Student: The target is a HIT domain-containing protein from Microbotryum: MASSQNATSSYPKPSPSKPSPSSGHRTSSASSVSGDAGKSSEPDRIEMEEGCTFCEIRDRVQRAARVYEDEHVMAFLDILPIREGHLLVVPKAHYARVSQLPSLLSSHLGSVLPLLSRSLAKALKNPDFNIVSNTGYAQIVHHVHFHIVPAPNLNLNSSSSTNTSTNANRTGWASLVGREELDESEGEALARKIRECVHEELAKEKEGRGKGKGKGISKL

The starting nanobody, numbered sequentially, is: QVQLQESGGGLVQSGGSLRLSCAASRNDVIIYSWGWYRQAPGNQRELVASIGRGNVAIYVDSVKGRFTISRDIAENTVYLQMNSLNPEDTAVYYCKGFGLEKGEPYEYWGKGTQVTVSS

Predicted starting complex, target first:
Amino acid sequence: MASSQNATSSYPKPSPSKPSPSSGHRTSSASSVSGDAGKSSEPDRIEMEEGCTFCEIRDRVQRAARVYEDEHVMAFLDILPIREGHLLVVPKAHYARVSQLPSLLSSHLGSVLPLLSRSLAKALKNPDFNIVSNTGYAQIVHHVHFHIVPAPNLNLNSSSSTNTSTNANRTGWASLVGREELDESEGEALARKIRECVHEELAKEKEGRGKGKGKGISKL
Amino acid sequence: QVQLQESGGGLVQSGGSLRLSCAASRNDVIIYSWGWYRQAPGNQRELVASIGRGNVAIYVDSVKGRFTISRDIAENTVYLQMNSLNPEDTAVYYCKGFGLEKGEPYEYWGKGTQVTVSS
């Protein structure tokens, strides 16, 4: 199992369940053919929507600490975060691999990532992060998702002891093994804080501050 | 409370055009993503078109090239220009918006407007 440094979703695959149809939300996609077209040589769970954790979050079958939602994209906190504020940005449509995304959906995802990155950076007062999407390799949930993982504060917030006596302080990949489940109450409080920052960024765009913000790259 | 209201529906002959509008009742709520849905008798409600960040518009195949979604951010209003209408486009059309009020997410639905395309 290749461990990319931080990019594995920790949401478990739920047991198969049969939710009642949510009220009026059978977005029966025109993808009735998708089950049939999913007969590629790839493993079944890569192509299956049934039992997909992220589809269940989309459909309100499974709860999540939600940060953003629109018609095609949702974002929520990872339940076993690598670091505080670890977000997942996920298209609602089920595609197993990034290479399968339709180009307009990809464009929309691309427009959402900067908004969420700015909002997260503001909420955490941490401007640095990685954005990673695993496809097949180190991918546990076979539904496209982008991680936004805040960087550790190794240089400025090193008031922590330099010589800690527990294995929990082995940095790098050992800290990934010691992930703790996001507490539901703390997760919701953090999601609200991030959503407030999302609101501020959207307000700037509505007032025109983001629009036509001097993209004069030549203003150097 | 925010309310969405559609307008512009009506009866039109096959090949004709209609322009739907949907406006929020308040302009102090941020609605950052919009969708148009339709529901024909006996069918489930289906997404027709959406517009979100960057003005990226996404359409279902059956209306691509004939319908155009657009929005006016300052007026909290979304539009659907429907050209080359055919009887299969007959439905109640609903707008949907995604918004935030004081950092809390809300989905808003309009009450619907009837579009009838006669052969």
């Amino acid at each position: 199992m290749a461990s990319s440094q931080n990019a594995t979703s920790s949401y478990p695959k739920p047991s198969p369940s049969k939710p009642s149809p949510s009220s009026g939300h059978r977005t029966s996609s025109a993808s009735s053919v998708s089950g049939d077209a999913g007969k590629s040589s790839e493993p079944d769970r890569i192509e299956m929507e049934e039992g997909c954790t992220f589809c269940e979050i989309r459909d309100r079958v499974q709860r999540a600490a939600r940060v953003y939602e629109d018609e095609h994209v949702m974002a929520f906190l990872d339940i076993l975060p690598i670091r505080e504020g670890h977000l997942l940005v996920v298209p609602k449509a089920h595609y197993a691999r990034v290479s399968q995304l339709p180009s307009l959906l990809s464009s929309h995802l691309g427009s959402v990532l900067p908004l969420l990155s700015r909002s997260l950076a503001k909420a955490l007062k941490n401007p640095d992060f990685n954005i990673v999407s695993n496809t097949g390799y180190a991918q546990i949930v076979h539904h496209v998702h982008f991680h936004i993982v805040p960087a550790p504060n190794l240089n400025l917030n090193s008031s922590s002891s330099t010589n800690t006596s527990t294995n929990a302080n082995r940095t790098g990949w050992a800290s990934l093994v010691g992930r703790e489940e996001l507490d539901e109450s703390e997760g919701e409080a953090l999601a609200r804080k991030i959503r407030e920052c999302v609101h501020e960024e959207l307000a700037k765009e509505k007032e025109g501050r983001g629009k036509g913000k001097g993209k004069g790259i030549s203003k150097l | 409370q925010v309310q969405l209201q559609e307008s512009g529906g009506g009866l039109v002959q096959s090949g004709g055009s209609l322009r739907l509008s949907c406006a929020a009742s308040r302009n102090d709520v941020i609605i950052y993503s919009w969708g148009w849905y339709r529901q024909a008798p006996g069918n489930q409600r289906e997404l027709v078109a959406s517009i979100g960040r960057g003005n990226v518009a996404i359409y279902v195949d059956s209306v691509k090239g004939r319908f155009t979604i657009s929005r006016d951010i300052a007026e909290n209003t979304v539009y659907l220009q429907m050209n080359s209408l055919n009887p299969e486009d007959t439905a109640v059309y609903y707008c949907k918006g995604f918004g935030l009020e004081k950092g809390e997410p809300y989905e808003y639905w309009g009450k619907g407007t009837q579009v009838t395309v006669s052969s």

Tutor: Every structure and outcome here is a computed prediction, not a laboratory measurement.

Student: The first design makes F98V and G103L in the binder's CDR3. F98 rests against target E69, D70 and E71, and G103's backbone hydrogen-bonds to target R195. Would this be a step backward?

Tutor: Yes, predicted binding worsens greatly. L103 keeps the bond and adds target E196 and H199, but V98 touches only D70. Losing the ring's broad contact may be the cost, though neither substitution is isolated.

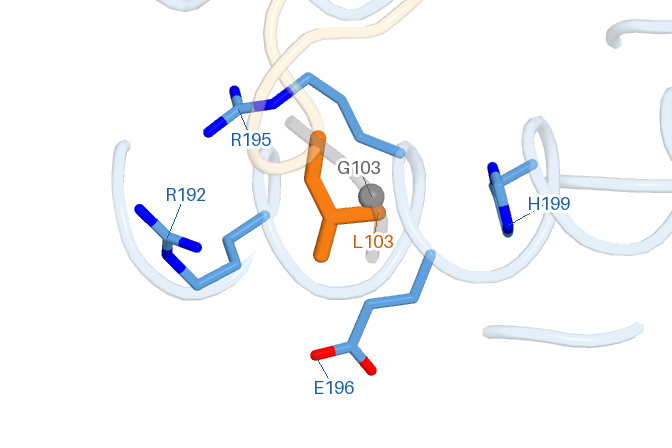
G103L near target R195, E196 and H199, with the old side chain gray, the new one orange and target residues blue. Each close-up shows one of several predicted models, with close polar atoms joined by dashes; some don't hold up in repeat predictions, and the text doesn't count them.

Student: Back on the starting binder, V56 lies against target S107 and H108, and L100 against target V198 and H199. Are V56I and L100I tolerated without loss of affinity?

Tutor: Yes, and predicted affinity even improves, making this the baseline. The pose shifts, with I56 keeping both partners and I100 only H199. The isoleucines may fit more snugly, but the contacts don't explain the gain.

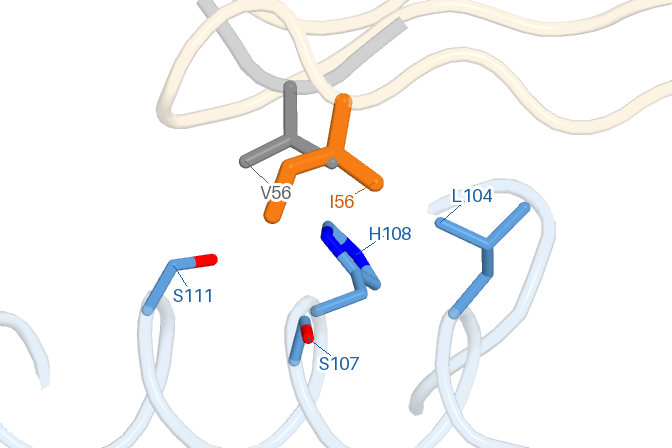
V56I beside target L104, S107 and H108.

Student: Binder I30 touches target L202 and A203, while S50 touches target E71 and hydrogen-bonds to H72. Do I30L and S50D help or hurt?

Tutor: They hurt badly in the prediction. L30 adds target H199, and D50 retains the H72 bond. Placing a carboxylate against the acidic E71 is a plausible cause, although leucine could contribute.

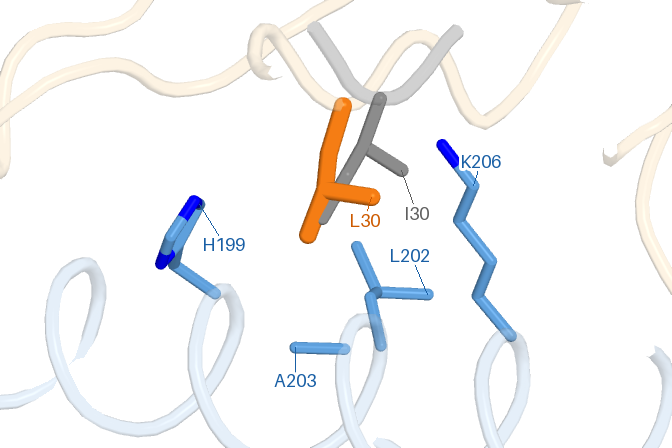
I30L among target H199, L202 and A203.

Student: Next come S33N, R53I, K96Y and I100W. S33 grazes target D70 and E71, K96 salt-bridges to E71, and I100 touches target H199. R53 lies along target S111, V112 and L115, bonding to S111's backbone and pairing with E205. Is this a step backward?

Tutor: Yes, a long one, with no reliable binding pose predicted. Removing the partners of E71 and E205 may matter, but the individual effects can't be separated.

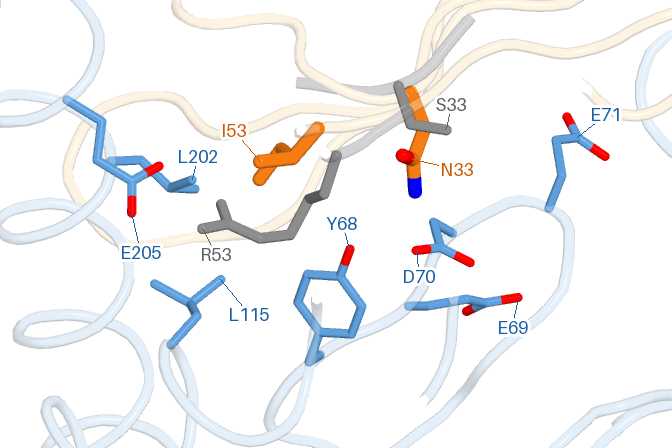
R53I and S33N overlaid on the earlier pose, near target D70, E71, L115 and E205.

Student: Does affinity survive I30F and S33L? I30 sits against target L202 and A203, and S33 only brushes target D70 and E71.

Tutor: No, predicted affinity falls sharply, and no convincing complex forms. Phenylalanine may crowd the target helix, or leucine may shield the acidic pair from water without offering hydrogen bonds.

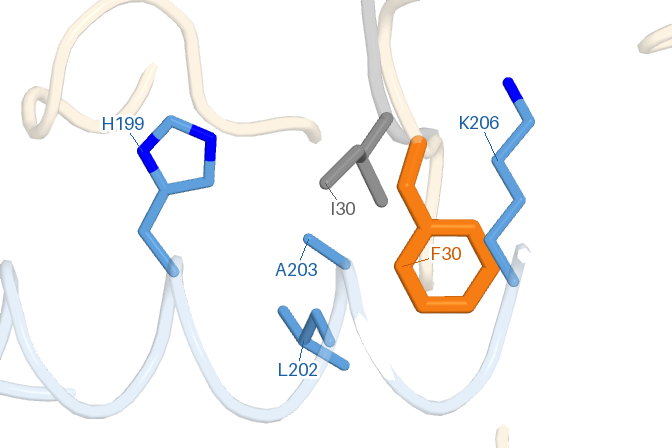
I30F overlaid on the earlier pose, near target H199, L202 and A203.

Student: What about S33H alone, replacing that serine at the fringe of target D70 and E71? Does it help or hurt?

Tutor: It helps predicted binding and joins the baseline. H33 settles against target D70, E71 and H108, and the shifted pose brings binder I73 onto target R209. Histidine probably fills spare room while staying polar enough for acidic neighbors.

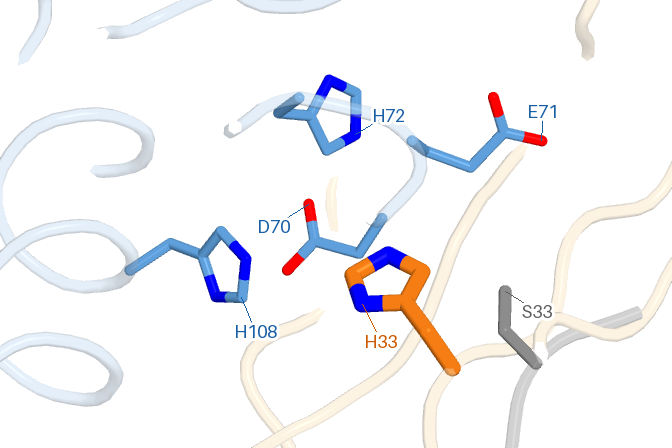
S33H beside target D70, E71 and H108.

Student: Binder R53 bonds to target S111 and E205 and touches V112 and L115, close to the target's positive R118. Would R53K set the binder back?

Tutor: Yes, modelled binding is much worse. K53 keeps the E205 salt bridge and remains near R118, but loses V112 and bonds to S111 differently. Charge alone is apparently insufficient, and arginine's broad, flat end may fill this site better.

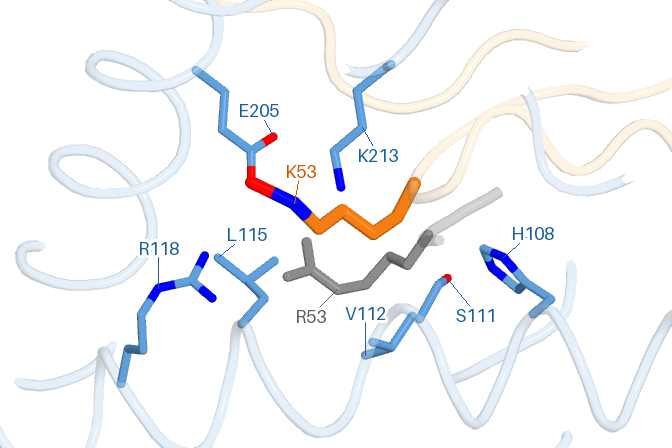
R53K among target S111, V112, L115, R118 and E205.

Student: Are Y32L, I56V, E104R and Y108F tolerated together? Y32 touches target Y68 and L202 and bonds to E69's backbone. I56 meets target S107 and H108, E104 pairs with target R195, and binder Y108 has no steady partner.

Tutor: No, expected affinity drops steeply, leaving no dependable pose. Leucine cannot make tyrosine's hydrogen bond, and E104R puts a positive charge near R195, so either could be responsible.

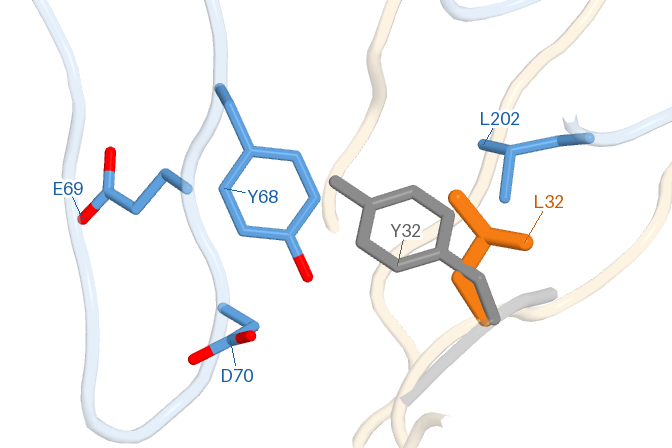
Y32L overlaid on the earlier pose, near target Y68, E69 and L202.

Student: Binder S50 nestles against target E71 and H72, hydrogen-bonding to the histidine. Does S50V help or hurt?

Tutor: It hurts severely, and the prediction finds no settled pose. Valine removes the hydroxyl and adds a nonpolar branch, which suggests that this spot needs something small and polar.

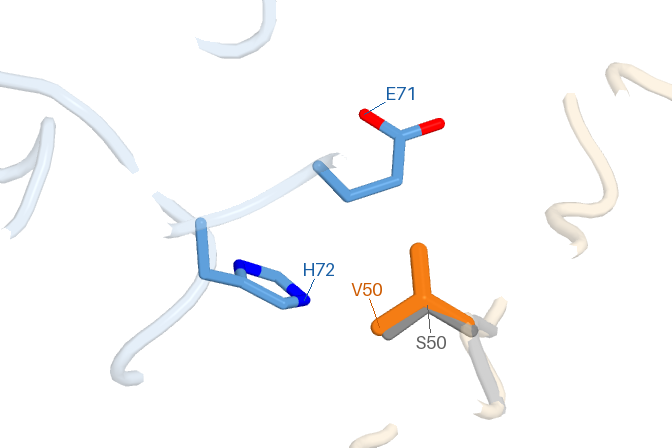
S50V overlaid on the earlier pose, beside target E71 and H72.

Student: Would R53F with E107D be a step backward? R53 spans target S111, V112 and L115 and pairs with E205, while E107 sits near the target's like-charged E69.

Tutor: Yes, computed binding worsens greatly. F53 touches target L115, L202 and E205, with a backbone bond to S111, and D107 has no stable contact. The lost salt bridge and V112 contact may go uncompensated here, but the blame could lie with either substitution.

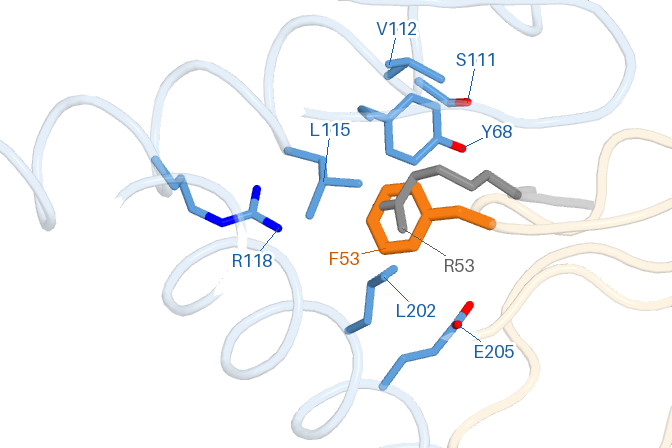
R53F among target S111, L115, L202 and E205.

Student: Can the binder take Y32N, G103N, P105T and Y106D without losing affinity? Y32 engages target Y68, E69 and L202, G103's backbone bonds to target H199, P105 leans on target R195, and Y106 has no lasting contact.

Tutor: No, predicted affinity declines. N32 bonds to Y68 and touches L202 but loses E69. N103 moves to target R195 and E196, T105 only skims V67 and R195, and D106 stays unengaged. Binder E104 also loses its R195 salt bridge, so several weakened contacts may add up.

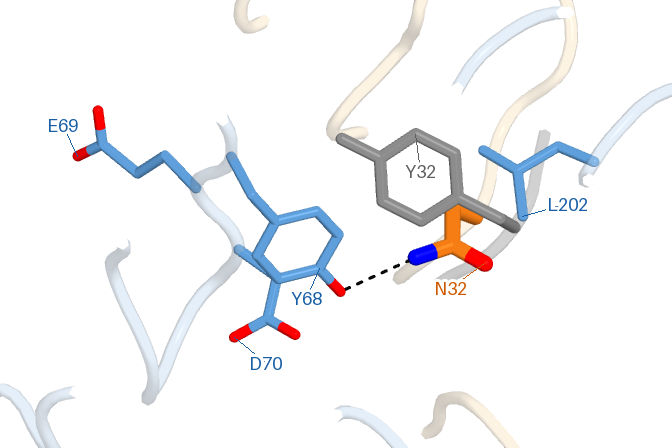
Y32N beside target Y68, E69 and L202.

Student: Do V29I, F98W, I100V and G103S help or hurt? V29's backbone bonds to target K206, F98 covers target E69, D70 and E71, and both I100 and G103 engage target H199.

Tutor: They hurt predicted binding a great deal, and no clear pose emerges. Tryptophan may be too bulky beside the acidic stretch, though the other substitutions cloud that reading.

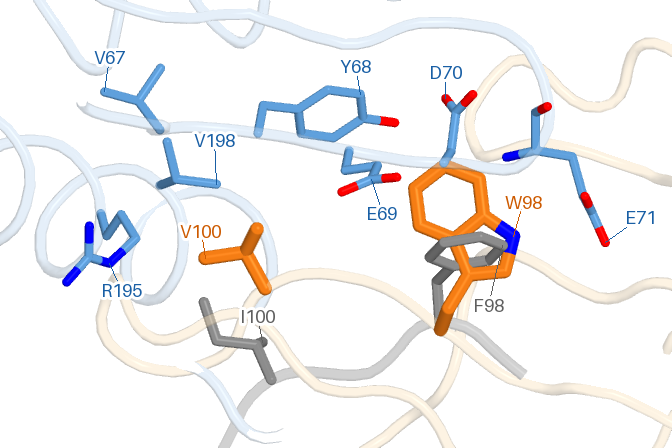
F98W and I100V overlaid on the earlier pose, near target E69, D70, E71 and V198.

Student: Binder I58 rests on target H72 and L104. Would I58K be a setback?

Tutor: Yes, a major one, with no trustworthy complex predicted. Lysine probably trades a compact hydrophobic contact for a charge that is costly to bury.

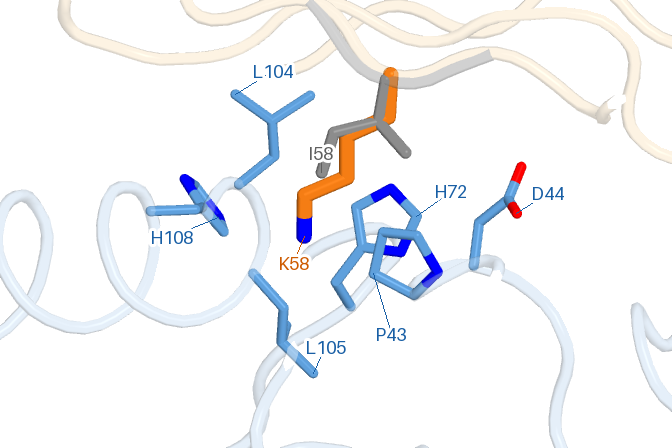
I58K overlaid on the earlier pose, near target H72 and L104.

Student: Is affinity preserved with I58P, Y59S, F98I and Y106W? I58 touches target H72 and L104, F98 covers target E69 through E71, and neither tyrosine has a steady partner.

Tutor: No, modelled affinity plunges and the binder's placement becomes uncertain. Proline may distort the CDR2 strand, and isoleucine may be a poor replacement for the ring at 98.

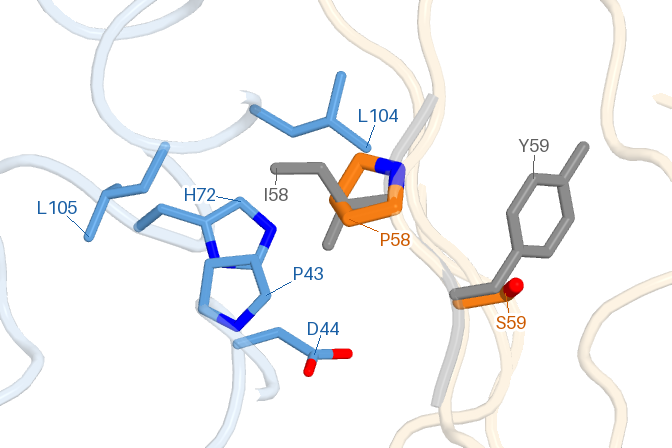
I58P and Y59S overlaid on the earlier pose, near target H72, L104 and L105.

Student: Does S50R help or hurt, replacing the serine that touches target E71 and bonds to H72?

Tutor: It hurts heavily, with no reliable pose predicted. Arginine could complement E71's charge in principle, but there is probably too little room for it.

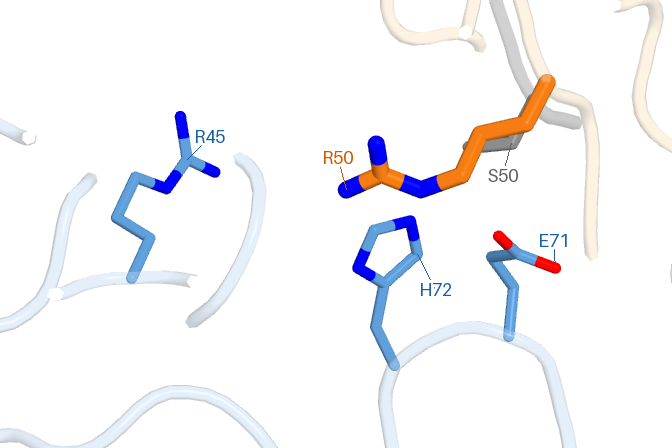
S50R near target R45, E71 and H72.

Student: Binder G35 makes only glancing contact with target E71. Would G35R be a step backward?

Tutor: Yes, predicted binding is far weaker, with no well-defined complex. Light contact need not mean free space: glycine may be leaving the room that E71 occupies.

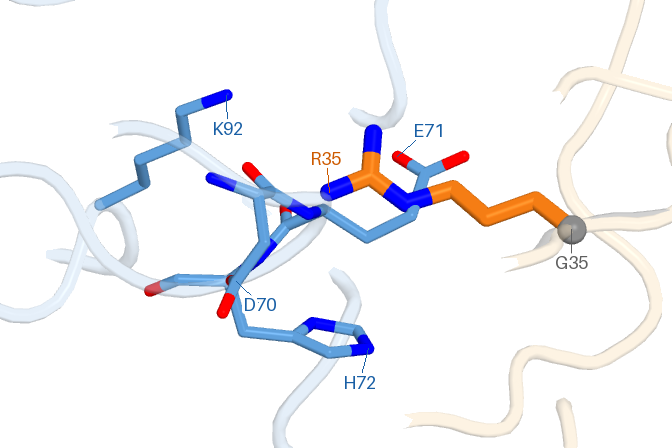
G35R overlaid on the earlier pose, near target D70, E71 and K92.

Student: Are G35W, I56Q, I58L and Y108R tolerated? G35 borders target E71, I56 touches target S107 and H108, I58 meets target H72 and L104, and binder Y108 has no regular contact.

Tutor: No, computed affinity suffers greatly, and the pose is unresolved. Tryptophan may crowd E71, as suspected for arginine, while replacing both isoleucines could loosen the packing.

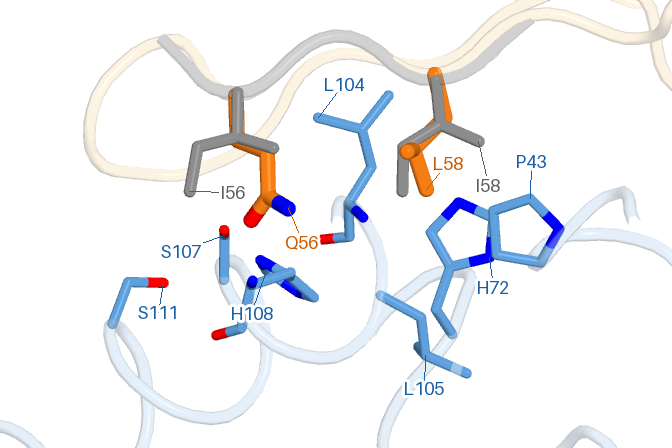
I56Q and I58L overlaid on the earlier pose, near target H72, L104, S107 and H108.

Student: Do R53F, G54S, F98Y and G99A help or hurt? R53 engages target S111, V112, L115 and E205, F98 lies over target E69 through E71, and neither glycine has a steady partner.

Tutor: They help predicted binding, and this becomes the baseline. F53 gives up the salt bridge but nests among target Y68, S111, V112, L115 and L202, with a backbone bond to R209. S54 hydrogen-bonds to target H108, Y98 keeps the ring's contacts and adds a bond to E71, and A99 stays unengaged. Fuller packing and new hydrogen bonds probably combine. Since R53F fares poorly alongside E107D, it can't take the credit alone.

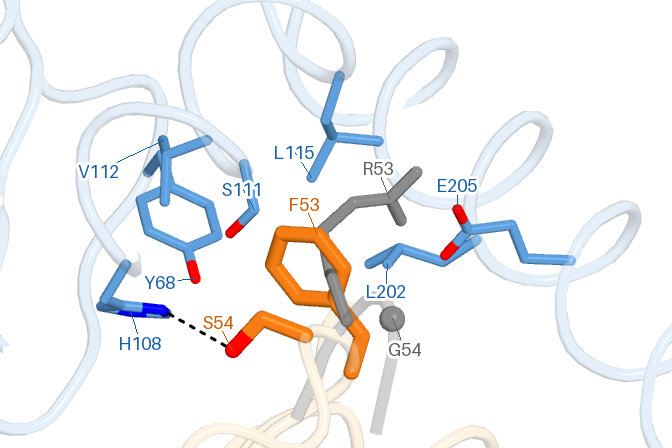
R53F and G54S among target Y68, H108, V112, L115 and L202.

Student: Which design is best overall?

Tutor: This one, which carries S33H, R53F, G54S, V56I, F98Y, G99A and L100I. It has a confidently modelled interface and is predicted to bind far better than the start.

Its sequence is: QVQLQESGGGLVQSGGSLRLSCAASRNDVIIYHWGWYRQAPGNQRELVASIGFSNIAIYVDSVKGRFTISRDIAENTVYLQMNSLNPEDTAVYYCKGYAIEKGEPYEYWGKGTQVTVSS

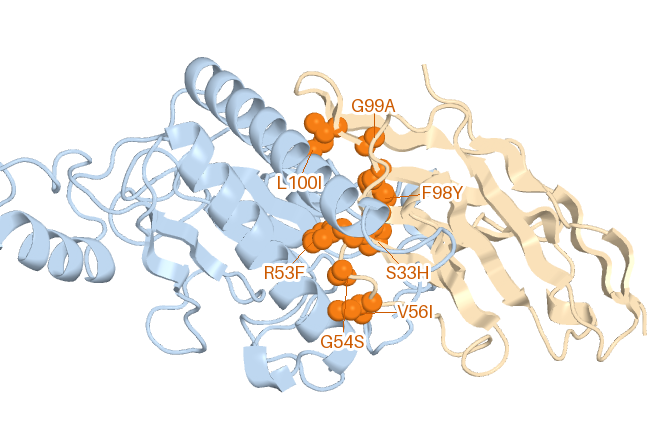
The final complex, with the target pale blue, the binder pale orange and side chains that differ from the start as orange spheres.

Student: What does this target want from a binder?

Tutor: The predictions favor a close-fitting, largely polar cradle for the target's D70, E71 and H72 loop. Binder Y37 and Y98 hydrogen-bond to E71, K96 balances its charge, and the small S50 bonds to H72. Histidine at binder position 33 improves the modelled fit on its own.

Against the target's helices, they favor hydrophobic side chains: isoleucines at binder positions 30, 56, 58 and 100, tyrosine at 32, and a broad side chain at 53 that reaches target V112. That can be arginine, or phenylalanine in the company of S54, Y98 and A99. Binder E104 supplies an acidic partner for target R192 or R195.

They disfavor bulk at binder position 35, larger replacements for S50, and lysine at 53 or 58. Designs that remove the ring at 32 or 98 also fare poorly, though always with other substitutions present. Even beside the target's acidic loop, added positive charge is predicted to be no substitute for a side chain that fits.